# Side-Chain Preferences at a Minibinder Interface with RimM

An aspartate flanked by isoleucines stands out in the binding site on the target, ribosome maturation factor RimM from Anaerofustis, where it places a charge amid largely nonpolar side chains. All structures and binding outcomes described here are computed, and none comes from an experiment.

Target sequence: MKNNVVIGKIFNVHGIKGELKVRPLTDDINRFKILKRCFIKNKEYEVSAARINKDQIILKLKGLDDRNEAEILKNEYVEVLREDSVGLEEGEYFIEDLKGLKVLDEDDNEIGIMSDVLTNAAIDIYVFKIEGKEQMLPALKENILEINIDEYIKINSKNLVY

Starting minibinder: MRRVEPVKAKRLSVSPSGLLEVEVEIDGEKQRYSSNVFKGEPTLKLPGNRTLEFKRSRGPYRVRLYDVENDELPAELILDEQ

Predicted complex (target, then binder):
């Protein structure tokens, strides 16, 4: 039922106080520093501490104070609810929040709907549905003129690609 | 086993047709390469059994706008071991 997102894998225990060694499965390892809760094997845990040691996370969960209890979680995944997955920096948007926005051209005419963002290229690509066709713009400031996250996205329609 | 080396890269231009031009510094020399972003090609094959791979600097569920030439383009040079 839940839209959980995997953010790491517990690969070992750390010390005798129930700390966990986690290999991040996300490009933004700093998210662990602000994490308040997570899910492991569908059980919710409050995060009491997280620190980054080179390319690993040392994670402490409230109520998990015993090496033997920590060993049971070895090789399990660390998950978060979708809404908890990251904090946004200024100028960032969650892709799910962009989907469904009205698309306006440079003259404020409603021309379509924001459909998706493609994230597997050297630059992100916005995908719109306009007159029944998918059309695209690279995620450049010259192409995406304004975002009102509650209502619309305004684009430079001259650069659209199908 | 692959060996991975970070490299300096930046975007020079992105055309409406999705042609991305990049500048990469390899072995102290700046070189230019092209890629088509709409075809989902995050890598470029280079001479000498090398692959240039571009990385996304943020996680897969968030997006921001880029300023071409001012924003860094994370990249790695993958060296195939013989």
């Amino acid at each position: 039922m839940k839209n959980n997102v995997v953010i790491g894998k517990i690969f070992n225990v750390h010390g005798i106080k129930g700390e966990l060694k986690v290999r991040p499965l996300t490009d933004d390892i700093n998210r662990f520093k602000i994490l308040k809760r997570c899910f492991i094997k569908n059980k919710e845990y409050e995060v009491s501490a997280a620190r980054i040691n080179k390319d690993q996370i040392i994670l402490k969960l409230k109520g998990l104070d015993d090496r033997n209890e920590a060993e049971i979680l070895k090789n399990e995944y660390v998950e978060v609810l979708r809404e908890d997955s990251v904090g946004l920096e200024e100028g960032e948007y969650f892709i799910e929040d962009l989907k469904g926005l009205k698309v306006l051209d440079e003259d404020d005419n409603e021309i379509g709907i924001m459909s998706d963002v493609l994230t597997n290229a050297a630059i992100d690509i916005y995908v719109f549905k306009i007159e029944g066709k998918e059309q695209m713009l690279p995620a450049l400031k010259e192409n995406i003129l304004e975002i009102n996250i509650d209502e619309y996205i305004k684009i430079n329609s001259k650069n659209l690609v199908y | 086993m692959r060996r991975v080396e970070p490299v300096k890269a930046k975007r020079l231009s992105v055309s409406p047709s999705g042609l991305l031009e990049v500048e990469v510094e390899i072995d102290g020399e700046k070189q230019r390469y092209s890629s088509n972003v709409f075809k989902g090609e995050p890598t470029l094959k280079l001479p000498g059994n090398r692959t240039l791979e571009f990385k996304r600097s943020r996680g897969p569920y968030r997006v921001r706008l880029y300023d071409v030439e001012n924003d860094e383009l994370p990249a790695e040079l993958i060296l195939d071991e013989q």

That aspartate, target D124, initially forms a salt bridge with binder R56. Binder residues 61 to 66 make backbone hydrogen bonds to target Y93, I95, A139 and K141, while binder V37 and F38 cover a nonpolar patch around target I123, I125 and P138.

## The paired strand and the nonpolar patch

The first candidate, R64->Y, scores far below the starting design. Binder R64 rests against target E92, whereas the tyrosine variant cannot be placed reliably. A flexible cation plausibly suits this acidic stretch better than a rigid ring, and arginine stays.

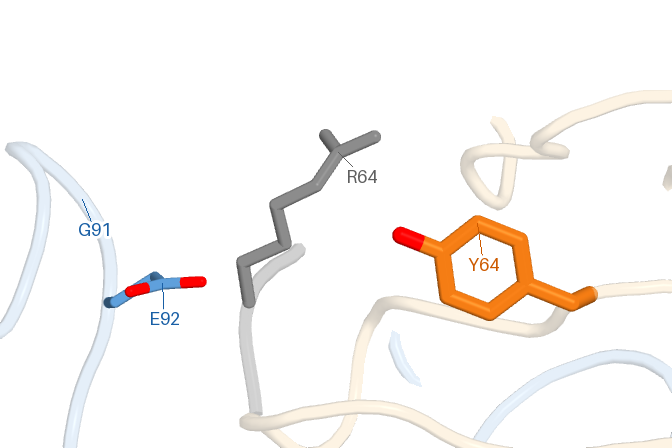
R64->Y is overlaid on the earlier pose near target G91 and E92, with the old side chain gray, the new one orange and target residues blue. In every panel, a dashed line is a polar contact in that particular model; the text follows the consensus of the predictions, so the two can differ.

V37->I is predicted to boost binding and becomes the current lead. Valine reaches only target I123, while isoleucine extends to I125 and P138. The extra carbon probably fills the hydrophobic patch more completely. Binder E41 and P42 also gain contacts with the target loop at N120 to A122.

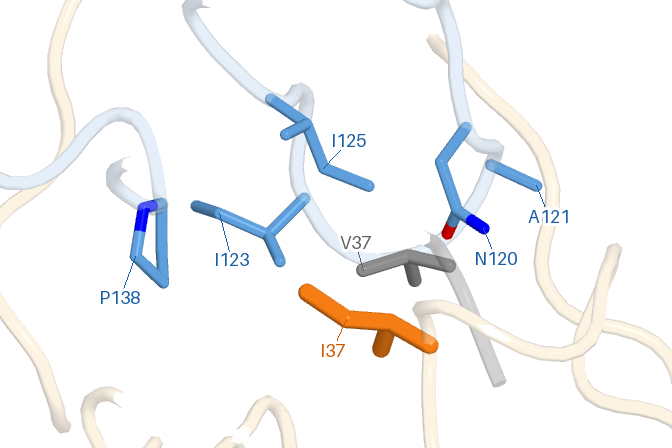
V37->I is shown with target N120, A121, I123, I125 and P138.

R11->S/V14->I/I37->F/L65->I comes out far behind in the prediction and is discarded. In the current lead, binder R11 hydrogen-bonds to the backbone of target A122, binder V14 and I37 meet target P138, and binder L65 lies among target Y126, A139 and I144. The candidate has no dependable pose. Reshaping these packed side chains may spoil their fit, but no single mutation can be blamed.

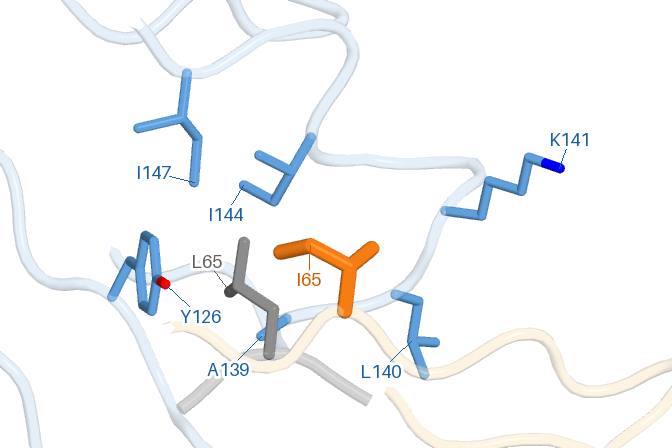
L65->I appears among target Y126, A139, L140, K141, I144 and I147.

## The aspartate and its surroundings

R11->I/R58->H/V63->T is superior by the score, and all three mutations are carried forward. Binder I11 gives up the bond to target A122, and binder H58 loses the salt bridges to target E89 and E92. Binder T63 keeps valine's backbone pairing with target Y93 and adds hydrogen bonds to target D124 and Y126. A hydroxyl on a valine-shaped side chain could explain the gain, although this candidate does not isolate it.

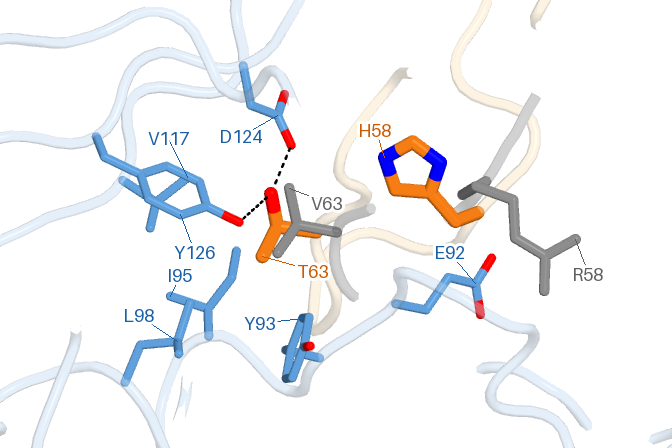
V63->T and R58->H are drawn with target E92, Y93, I95, D124 and Y126.

F38->H/F54->M/P60->V/L73->F is expected to be a much weaker binder and is dropped. Binder F38 covers target I125, M136, P138 and V161, whereas histidine only grazes I125. Binder M54 and F73 both touch target A122, and the binder V60 backbone bonds to target D27. Lost hydrophobic burial at position 38 is a likely contributor.

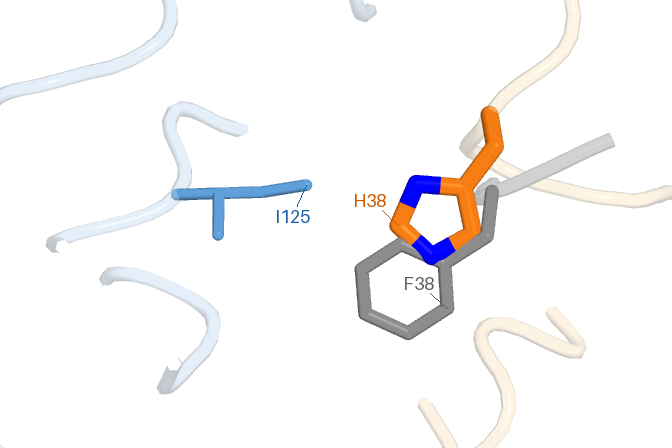
F38->H is shown beside target I125, with the old binder laid onto the new pose.

H58->F/R62->Q/L73->R scores far below the current lead, which is retained. Binder R62 forms salt bridges with target D27, D28 and E92, binder L73 lies against target I123, and binder H58 makes only marginal contact. With no trustworthy pose for the candidate, one can only infer a cost from removing a charge beside carboxylates or adding one beside isoleucine.

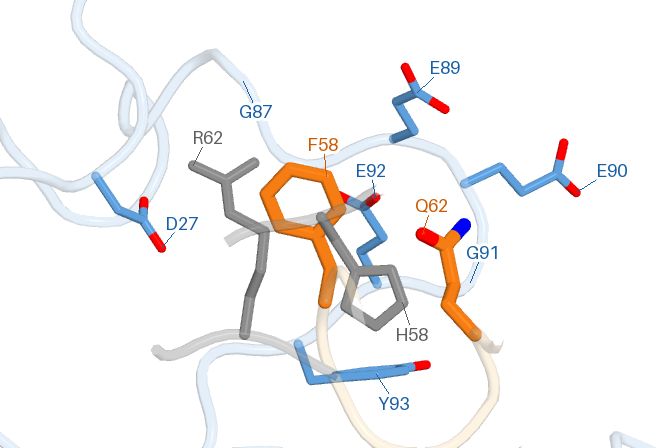
R62->Q and H58->F are overlaid on the earlier pose near target D27, G87 and E89 to Y93.

F54->I/Y61->F/T63->N/L73->F is predicted to diminish binding sharply and is not kept. Binder N63 still hydrogen-bonds to target D124 and Y126 but loses threonine's packing against target Y93 and I95. Binder F61 trades target D27 for L25 and T26, while binder I54 and F73 touch target A122. Hydrogen bonding at position 63 may need close packing alongside it, though the other mutations confound that reading.

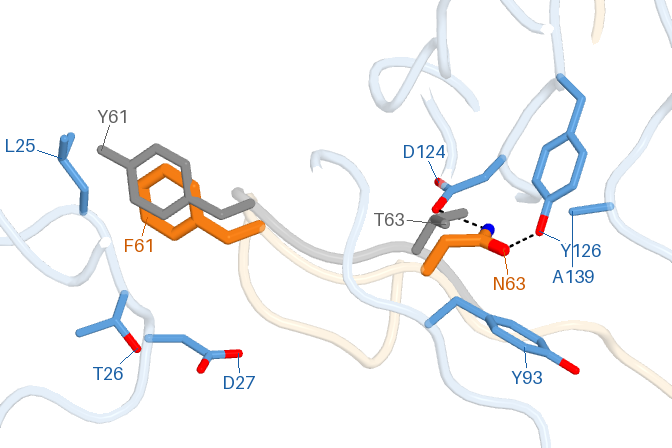
T63->N and Y61->F appear with target L25, T26, D27, Y93, D124 and Y126.

## The alanine loop

P42->H scores about level with the current lead, so proline remains. Either side chain merely brushes target N120, which suggests that neither ring contributes much.

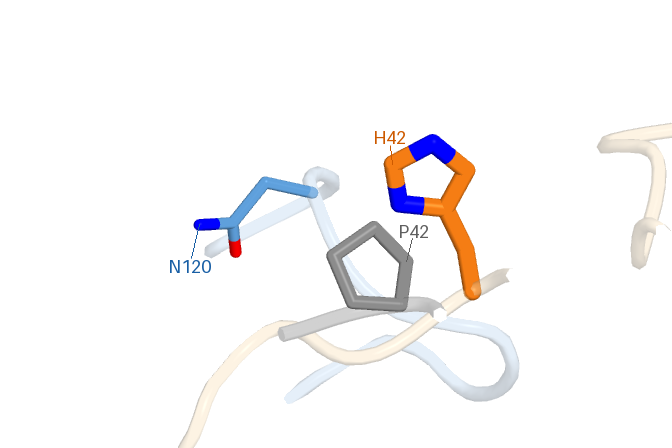
P42->H is shown next to target N120.

S35->V/E41->Q/P42->N comes out ahead in the prediction and becomes the current lead. These binder positions previously made little contact. Now binder Q41 pairs its backbone with target A122, binder N42 rests on target A121, and binder V35 skims target A122. Binder L20 also meets target I123. Replacing proline may let the binder loop settle closer, but the credit belongs to the group.

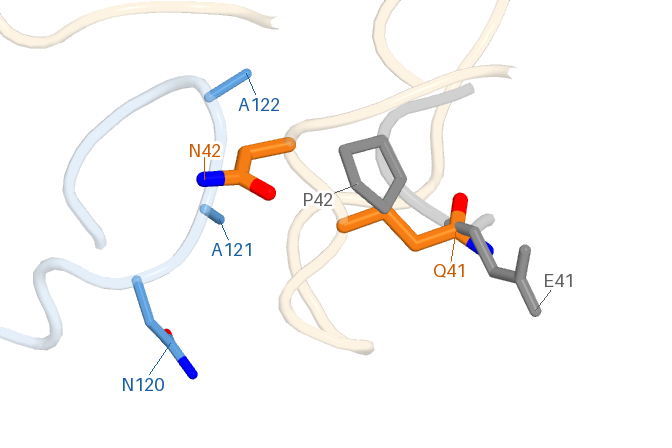
P42->N and E41->Q are drawn with target N120, A121 and A122.

## The acidic edges and the hydrophobic pocket

S57->P/Y61->H/D67->S/E69->K is expected to be a stronger binder, and the whole set is adopted. Binder D67 lay against target K141, whereas serine hydrogen-bonds to target E142, as does the backbone of binder V68. Binder H61 preserves the backbone bond to target I95, and binder P57 and K69 make no lasting contact. Shedding negative charge near target E142 may help.

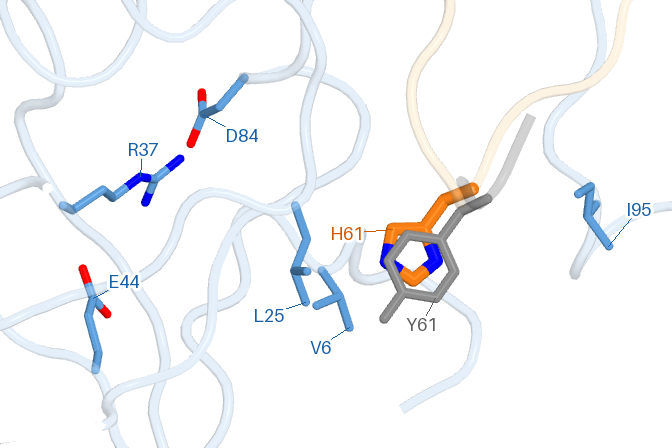
Y61->H is shown with target V6, L25, R37, E44, D84 and I95.

H58->R leaves the prediction essentially unchanged, and histidine is kept. Histidine leans on target E92, while arginine adds salt bridges to target E89 and E92 and a bond to the target G87 backbone. The contacts do not explain the tie, though solvent and side-chain ordering can offset surface ion pairs.

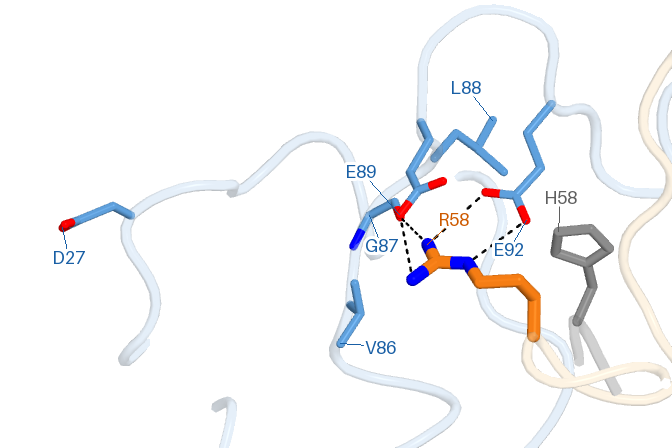
H58->R appears with target D27, V86 to E89, and E92.

L20->K/F54->V/L65->F/D71->Y is far inferior by the score and is set aside. Binder K20 loses target I123. Binder F65 reaches target I147 but gives up leucine's contact with target Y126 and its backbone bond to target G91. Binder V54 still touches target A122, and binder Y71 loses a marginal contact with target K141. A charge on the nonpolar patch and a bulky ring in the pocket are both plausible costs.

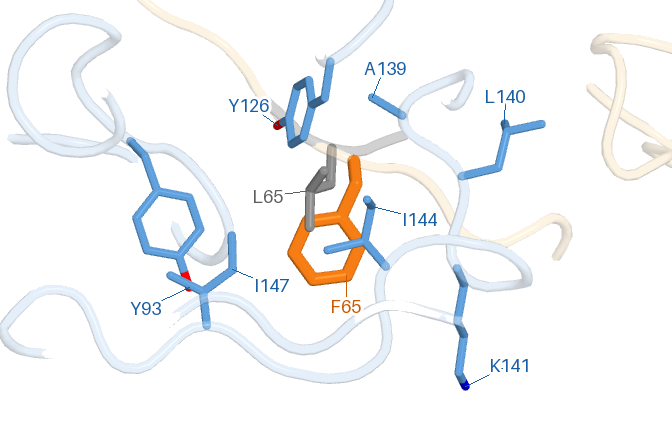
L65->F is drawn among target Y93, Y126, A139, L140, K141, I144 and I147.

## The central strand and adjoining loops

Q41->E/H58->R/T63->V/S67->D scores on a par with the current lead and is not adopted. Binder E41 keeps the backbone bond to target A122, and binder R58 bridges to target E89 and E92. Binder V63 loses the hydrogen bonds to target D124 and Y126, and binder D67 exchanges target E142 for K141. Gains and losses may cancel.

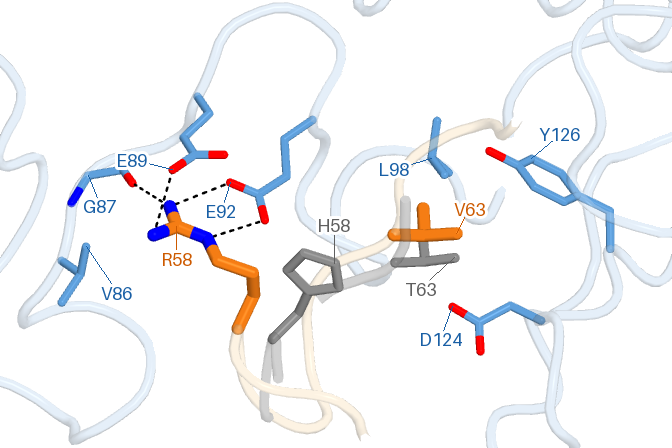
T63->V and H58->R are shown with target G87, E89, E92, D124 and Y126.

T63->V alone scores below the current lead, so threonine stays. Valine retains the backbone pairing and contacts target I95, V117, D124 and Y126, but its side chain cannot hydrogen-bond to the last two. This isolated change supports a role for the hydroxyl, although the preceding candidate suggests that its loss can be offset.

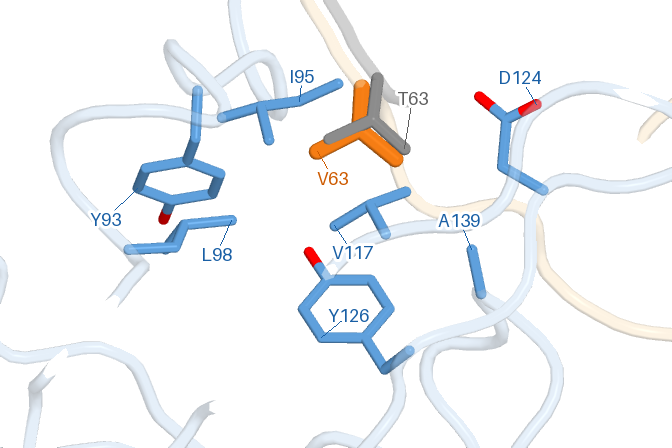
T63->V appears with target Y93, I95, V117, D124 and Y126.

Q41->S/R64->L/L73->H is predicted to diminish binding and is discarded. Binder S41 preserves the backbone bond to target A122. Binder L64 sits against target G91 and E92, where arginine loosely bordered several acidic residues. Binder H73 trades packing on target I123 for a bond to the target A122 backbone. The lost charge or the lost nonpolar contact could be responsible.

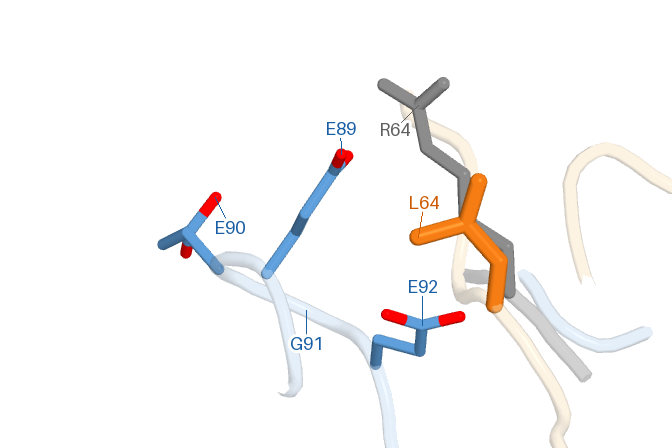
R64->L is drawn beside target E89, E90, G91 and E92.

## The interface as a whole

The best design carries R11->I/S35->V/V37->I/E41->Q/P42->N/S57->P/R58->H/Y61->H/V63->T/D67->S/E69->K. It scores far above the starting design, and its interface is modelled with confidence.

Final sequence: MRRVEPVKAKILSVSPSGLLEVEVEIDGEKQRYSVNIFKGQNTLKLPGNRTLEFKRPHGPHRTRLYSVKNDELPAELILDEQ

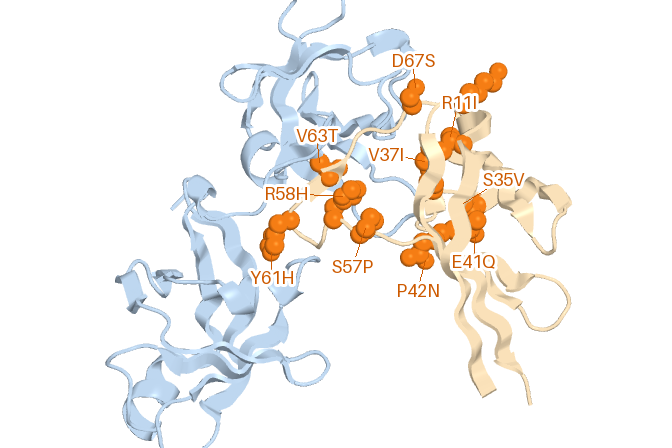
The final complex shows the target in pale blue and the binder in pale orange, with side chains that differ from the start as orange spheres.

The predictions favor a binder whose backbone pairs with target G91, Y93, I95, A122, A139 and K141. Single mutations support isoleucine over valine at binder position 37 on the nonpolar patch, threonine over valine at 63 beside target D124 and Y126, and arginine over tyrosine at 64 near the acidic stretch. Grouped mutations suggest, less firmly, that the binder should keep hydrophobic L20, F38, L65 and L73, cationic R62, and small polar residues at 42 and 67.

The predictions disfavor sets of mutations that put polar or charged side chains against target I123 and I125, reshape binder L65, or remove the arginines facing target E92. Extra salt bridges from binder position 58 bring no predicted benefit on their own.